# Fitting a nanobody to an acyl carrier protein

How can a binder cover exposed hydrophobic side chains when acidic ones lie right beside them? Burying nonpolar surface is usually favorable, but burying a carboxylate is costly unless a partner replaces the water it loses. A largely helical site on the target, an acyl carrier protein from Actinomycetes, posed this problem for a nanobody. All structures and binding effects described here came from computational prediction, and none was measured in a laboratory.

Target sequence: MSDVLTRLAQIISEVVGPDFLLDVEITRETTFSDDLGLESIEFVALADKLRAHYDVDLVGFLADMDIDEIMAMSVGRLADHIEMAAARG

Starting nanobody: QVQLVETGGGLVQPGGSLKLSCAASGSSVDLYVMGWYRQAPGKQRELVATMKLSGGAKSEDSVKGRFTISRDNAKNTVYLQMNSLKPEDTAVYYCNALDILGGLVQYWGQGTQVTVSS

Computed backbone of the complex, before any changes:
Amino acid sequence: MSDVLTRLAQIISEVVGPDFLLDVEITRETTFSDDLGLESIEFVALADKLRAHYDVDLVGFLADMDIDEIMAMSVGRLADHIEMAAARG
Amino acid sequence: QVQLVETGGGLVQPGGSLKLSCAASGSSVDLYVMGWYRQAPGKQRELVATMKLSGGAKSEDSVKGRFTISRDNAKNTVYLQMNSLKPEDTAVYYCNALDILGGLVQYWGQGTQVTVSS
Repeated sequence: MSDVLTRLAQIISEVVGPDFLLDVEITRETTFSDDLGLESIEFVALADKLRAHYDVDLVGFLADMDIDEIMAMSVGRLADHIEMAAARG
Repeated sequence: QVQLVETGGGLVQPGGSLKLSCAASGSSVDLYVMGWYRQAPGKQRELVATMKLSGGAKSEDSVKGRFTISRDNAKNTVYLQMNSLKPEDTAVYYCNALDILGGLVQYWGQGTQVTVSS
């Protein structure tokens, strides 16, 4: 839907690699915990790319969330955060 | 990896108080999003209080104003102060550590029983 969502899906694809995505479709509803299940090195790589591309602090964003919010977080919610951060400019 | 051990559970009368402890080893508690969950017989495990990675504490609506999570980094321990206890608070209470930088892995303690009864 949004350009940010499309770009975020591309970034996630770069992090997890093409073989992983043969079995997983990335949509707004795709969750980081249950659907993607990123390893620690992949999660760090994602955080680095978000800082580089959007000046977004992924760890800082998650640091202010409750456990249940983090475990339920979707790709769409992260895309919305990125869009909101960009709009503040 | 962090290992978590809960203590402080027991039998208490309605209106009473308990303080639960979650002693951590193997890693420092300030590296995790810490939480307290409870599971009553026949019910799903539910979050009751959490301490964000930033250090902010929050209690869920079901225990709002009665339960307070806190952290003592020097003792590597997280606490749950439970006041004005009700029979509905009877449950096994579990400590949880969420490792954000570790890929959102959760670590659980074995739980401690809290029983609120006349």

Numbering is sequential along each chain and follows no antibody scheme. Target residues are always labelled as such, and all others belong to the binder.

In the starting model, V33, Y37 and L98 gathered around target I67, while L98, I100 and L104 met target I70. The binder's CDR2 loop ran along target A63 to D66, with K58 forming a salt bridge to the latter. In each round, a script applied one or more swaps to the working design, meaning the best design up to that point.

## Round 1: L98E/L101T

L98E/L101T was modelled, and the verdict was a loss. In the CDR3 loop, L98 had rested against target I67, I70 and M71, while L101 only grazed target S40 and V59. The variant could not be placed reliably on the target. A carboxylate facing nonpolar side chains was a plausible cause, though the threonine may have contributed. Neither swap was kept.

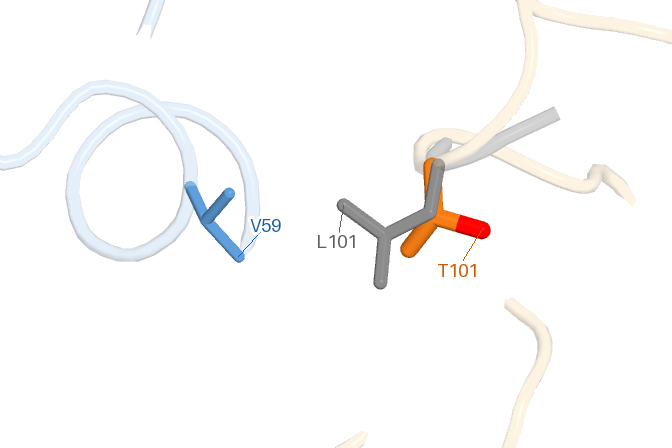
L101T near target V59, with the variant laid onto the earlier pose, the old side chain in gray, the new one in orange and the target in blue. The close-ups each come from a single predicted structure, whose polar contacts are dashed; the description keeps to bonds found in a majority of the models.

## Round 2: S54V/G102Q

Against the target, S54V/G102Q had essentially no predicted effect. Both positions had been marginal contacts. V54 now leaned on target A63, and Q102 met target S40 with a backbone hydrogen bond. L101 also reached target V59, while I100 traded target F43 for target A63. The added contacts brought no clear advantage, so the starting design stayed.

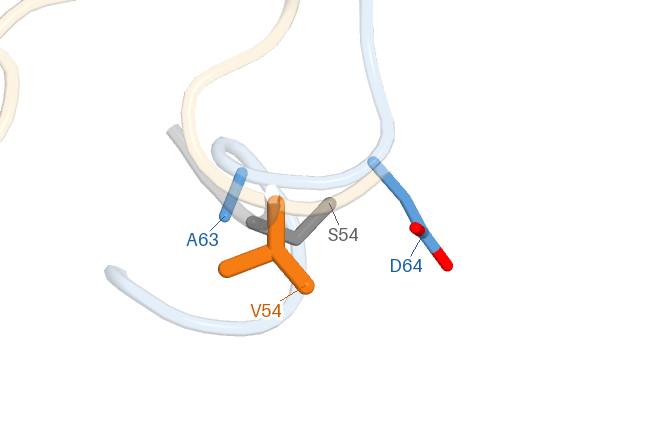
S54V beside target A63 and D64.

## Round 3: T50F

In the model, T50F made the binder less sticky toward the target. The small, polar T50 in CDR2 had sat against target D66, and with phenylalanine no dependable binding arrangement emerged. The ring may have been too bulky, or a poor neighbor for a carboxylate. The swap was dropped.

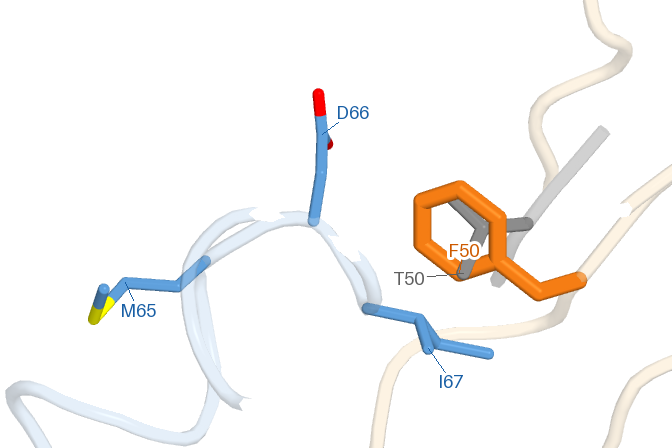
T50F with target M65, D66 and I67.

## Round 4: L104I

Under L104I, the interaction was expected to be about the same. Leucine at this CDR3 position had touched target S33 and I70. Isoleucine retained only target I70, while L101 gained contact with target V59. Moving the side chain's branch point apparently just redistributed the packing, and the working design was unchanged.

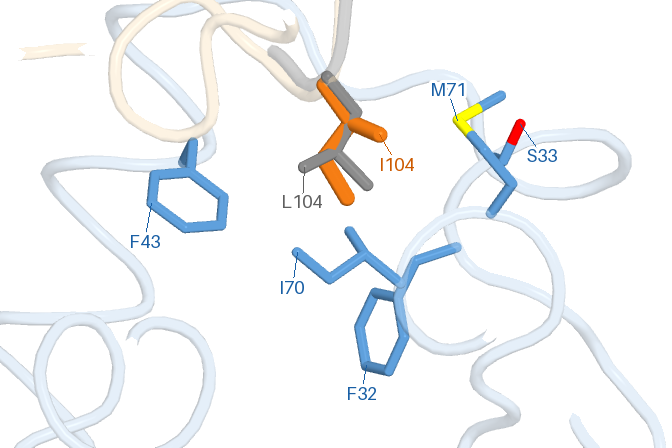
L104I among target F32, S33, F43, I70 and M71.

## Round 5: L101Y

The takeaway for L101Y was that predicted binding improved. Where leucine had skimmed target S40 and V59, tyrosine settled against the valine. Its longer, flat side chain probably reached nonpolar surface that leucine could not cover well. Y101 entered the working design.

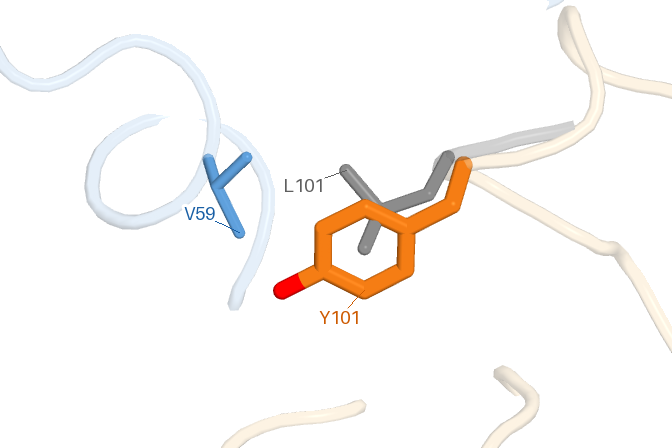
L101Y next to target V59.

## Round 6: K58G/L98F

For K58G/L98F, the computed verdict was a large loss. Glycine removed the charge that had paired with target D66, and phenylalanine put a rigid ring where leucine had fitted target I67, I70 and M71. No trustworthy complex resulted. Either change could have been responsible, and both were discarded.

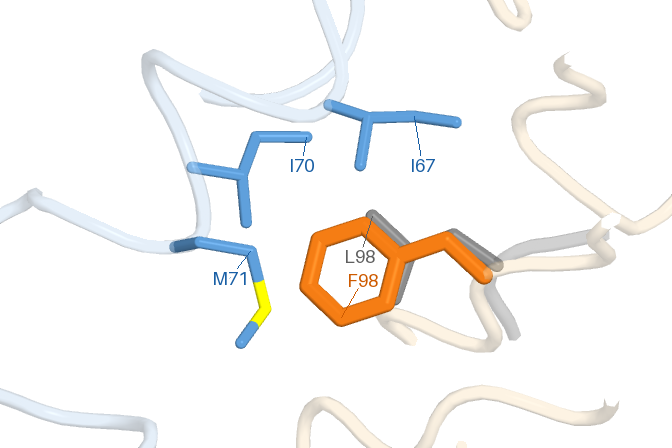
L98F with target I67, I70 and M71.

## Round 7: N96L

Pairing the N96L variant with the target was predicted to be less favorable. N96 in CDR3 had scarcely reached target I67, whereas leucine contacted both target I67 and M71. In CDR2, however, T50 lost target D66, K52 lost target M65, and L53 lost its backbone hydrogen bond to target A63. The new packing seemed to shift the binder at the expense of another loop, so N96 stayed.

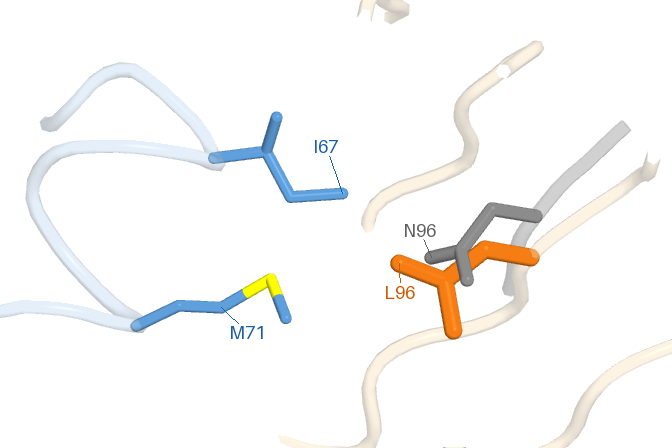
N96L facing target I67 and M71.

## Round 8: G35D/G103S

As modelled, G35D/G103S left the binder far less sticky. G35 in CDR1 had lain just within reach of target I67, and G103 in CDR3 had brushed target L38 and S40. The variant had no well-defined placement. Aspartate may have brought charge too near the hydrophobic patch, or the loop may have needed glycine's flexibility at 103. Both glycines were retained.

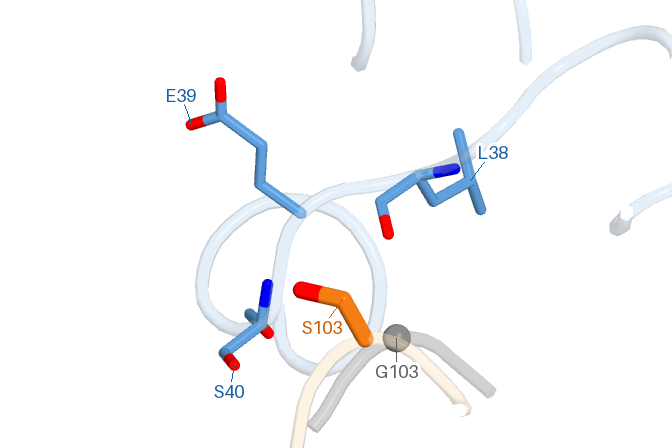
G103S overlaid on the earlier pose, near target L38, E39 and S40.

## Round 9: K52T

With K52T, the interaction was predicted to be favored. Lysine had contacted target D64 and M65, forming a salt bridge with the aspartate and a hydrogen bond to its backbone. Threonine still touched target D64 but bonded to the backbone of target A63.

The neighbors rearranged too. T50 gained a hydrogen bond to the backbone of target I67, and K58 gained one to that of target D64 while moving its salt bridge from target D66 to target E69. L104 lost target I70. A shorter residue perhaps let CDR2 seat better along the target's main chain. T52 was carried forward.

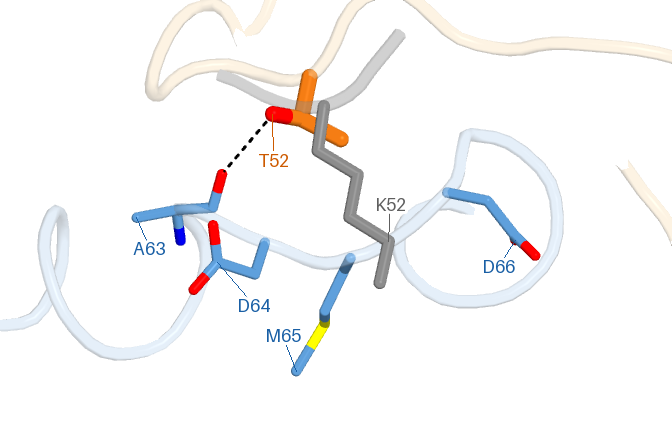
K52T alongside target A63, D64, M65 and D66.

## Round 10: L53E

The message from L53E was that predicted binding deteriorated sharply. L53 had lain against target A63, their backbones joined by a hydrogen bond, and the glutamate variant found no convincing fit. Glutamate has the same backbone groups, so the likelier trouble was exchanging a nonpolar contact for a negative charge near an acidic surface. L53 remained.

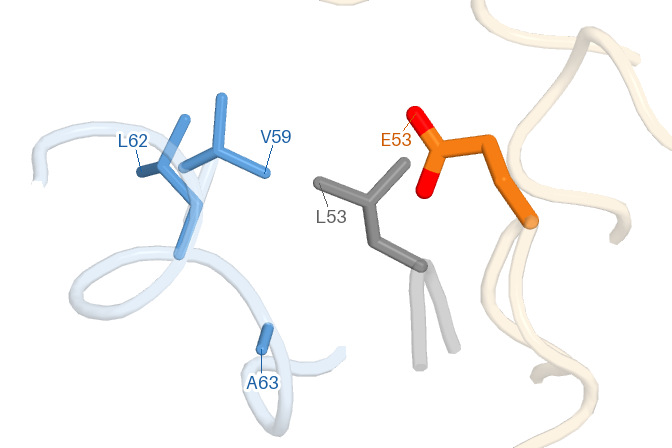
L53E superimposed on the earlier pose, with target V59, L62 and A63.

## Round 11: T52M/L104N

T52M/L104N was modelled, and the verdict was a gain. Methionine gave up threonine's hydrogen bond to target A63 but spanned target D64 and M65. L104, by then resting on target F32 and S33, became an asparagine that hydrogen-bonded to target S33 and touched target M71. K58 recovered its salt bridge with target D66 and released the backbone of target D64. This round alone could not divide the credit, and both swaps joined the working design.

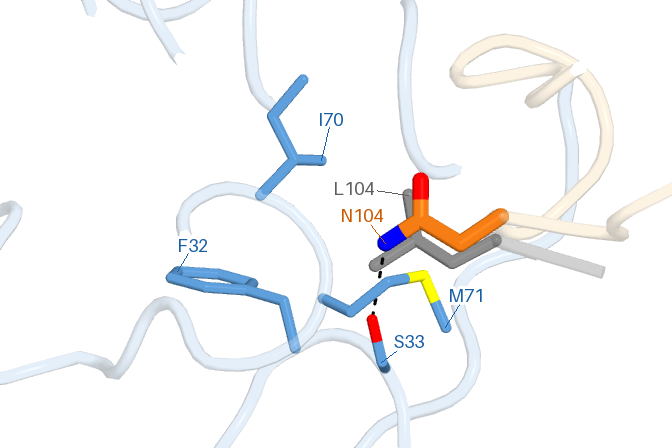
L104N with target F32, S33, I70 and M71.

## Round 12: S54M

Toward this target, S54M was computed to be strongly unfavorable. Once peripheral, S54 had come to form hydrogen bonds with target D64 and the backbone of target A63. With methionine, the binder's position became uncertain. Losing the hydroxyl at this polar edge was a likely cause. Valine had been tolerated in round 2, but that was before serine held these bonds. The swap was rejected.

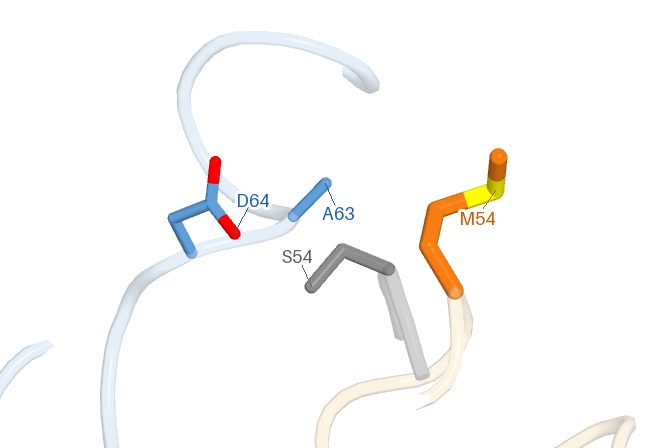
S54M laid onto the earlier pose beside target A63 and D64.

## Round 13: L31Y/S54R

In the prediction, L31Y/S54R made the binder stickier. Position 31 in CDR1 had no consistent target contact before or after. Arginine preserved the main-chain hydrogen bond with target A63, reached the backbone of target G60 and formed a salt bridge with target D64, as suits a long, positively charged hydrogen-bond donor.

Elsewhere, I100 gained target L62, L47 lost target D66, K58 lost its bridge to target E69, and E60 came near the like-charged target D68. The contacts pointed toward arginine as the useful change, but no variant isolated it. Both swaps were kept.

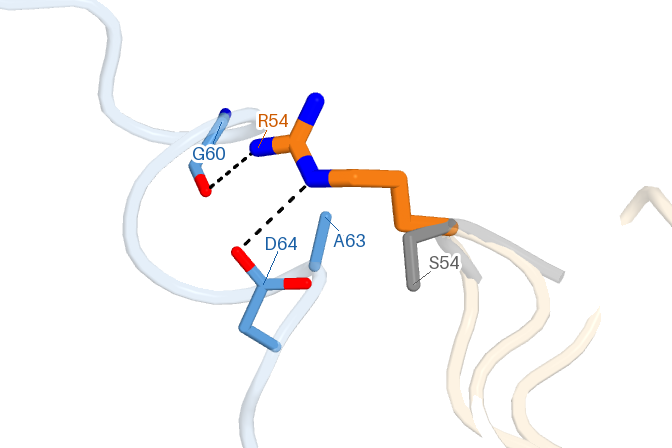
S54R with target G60, A63 and D64.

## Round 14: T50S/L98V

Under T50S/L98V, the interaction was expected to be disfavored. Serine still touched target D66 but lacked threonine's hydrogen bond to the backbone of target I67. Valine held target I67 while losing leucine's contacts with target I70 and M71. Each swap removed just one carbon, and either loss might have mattered. Neither was adopted.

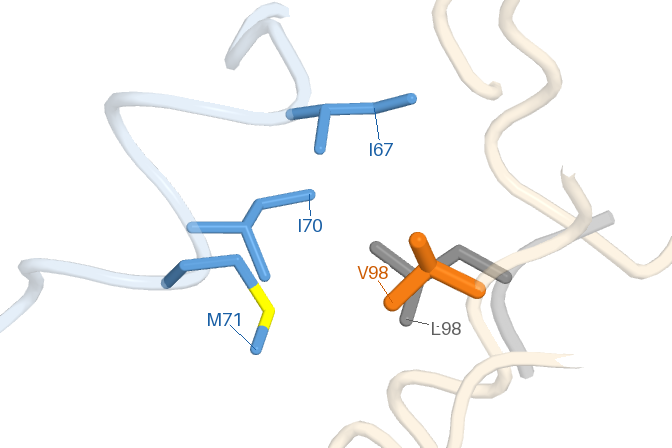
L98V opposite target I67, I70 and M71.

## Round 15: N104L

The takeaway for N104L was that predicted binding deteriorated greatly. Restoring leucine exchanged the hydrogen bond to target S33 and contact with target M71 for packing against target F43 and I70. I100 gained target V59, but Y101 lost target F43 and its backbone hydrogen bond to target S40. This single reversal supported a role for asparagine in round 11, perhaps in holding CDR3 where Y101 could engage. N104 stayed.

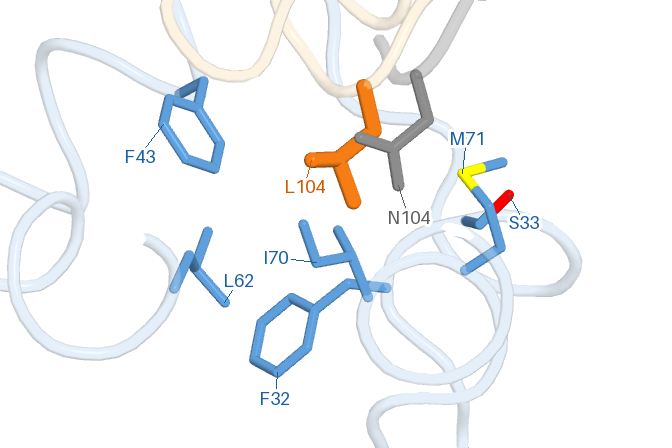
N104L amid target F32, S33, F43, L62, I70 and M71.

## Round 16: T50N/R54Y

For T50N/R54Y, the modelled verdict was a heavy loss. T50 had engaged target D66 and I67, and R54 had bonded to target G60, A63 and D64. The variant yielded no reliable complex to compare. Tyrosine could not supply arginine's charge, and asparagine may have fitted poorly at 50, but their effects were not separated. Both were dropped.

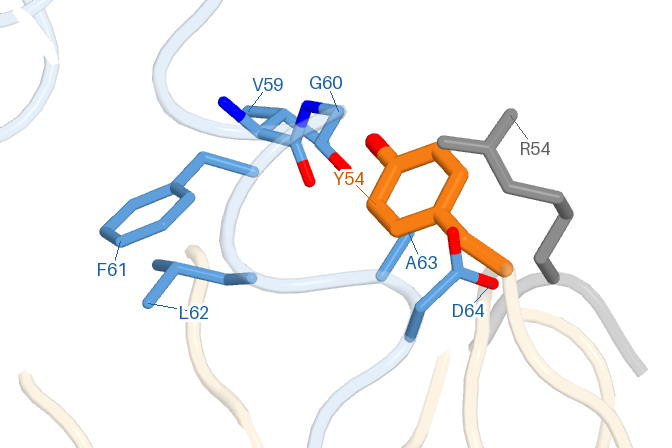
R54Y placed on the earlier pose, along target V59 through D64.

## Round 17: Y101I

Against the target, Y101I was predicted to be highly unfavorable. Tyrosine had covered target F43 and V59 and made a backbone hydrogen bond to target S40. Isoleucine left the binding geometry unresolved. Together with round 5, this suggested that hydrophobicity alone was insufficient and that tyrosine's reach or ring shape mattered. Y101 was retained.

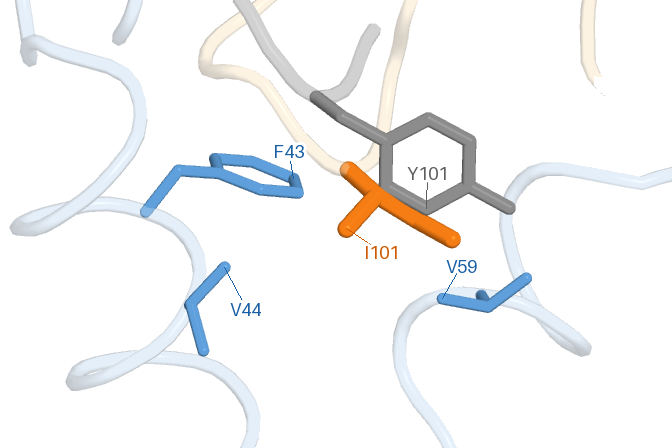
Y101I near target F43, V44 and V59.

## The design carrying L31Y/K52M/S54R/L101Y/L104N

The best design overall was the one reached in round 13. It was predicted to bind far better than the starting nanobody, and its interface was modelled with confidence.

Final nanobody: QVQLVETGGGLVQPGGSLKLSCAASGSSVDYYVMGWYRQAPGKQRELVATMMLRGGAKSEDSVKGRFTISRDNAKNTVYLQMNSLKPEDTAVYYCNALDIYGGNVQYWGQGTQVTVSS

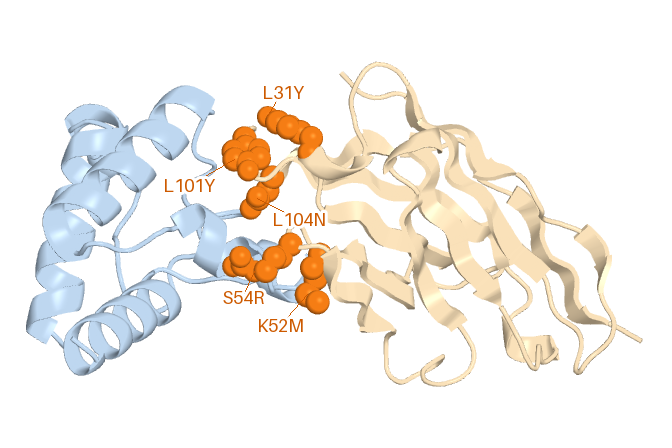
The whole final complex, with the target in pale blue, the binder in pale orange and the side chains that differ from the start as orange spheres.

## What this target wants from a binder

The predictions favored a closely fitted nonpolar center. V33, Y37, L47, L98 and I100 together covered target L62, I67, I70 and M71. Every replacement of L98, whether charged, larger or smaller, fared worse, although each came with a second swap. Nearby, the models preferred tyrosine at 101 over target F43 and V59, and a hydrogen-bonding asparagine at 104 beside target S33.

Along the acidic stretch, they favored backbone hydrogen bonds and well-placed positive charge. Compact T50 and nonpolar L53 bonded to the target's main chain, M52 lay across target D64 and M65, and R54 and K58 paired with target D64 and D66, respectively. E60 remained near target D66 and D68, a possible repulsion that was never tested.

The predictions argued against an acid at 53, a bulky ring at 50, methionine at 54, an aliphatic residue in place of Y101 or N104, and extra packing at 96 that came at the cost of CDR2 contacts. Paired swaps also cast doubt on acids at 35 and 98, beside the hydrophobic center.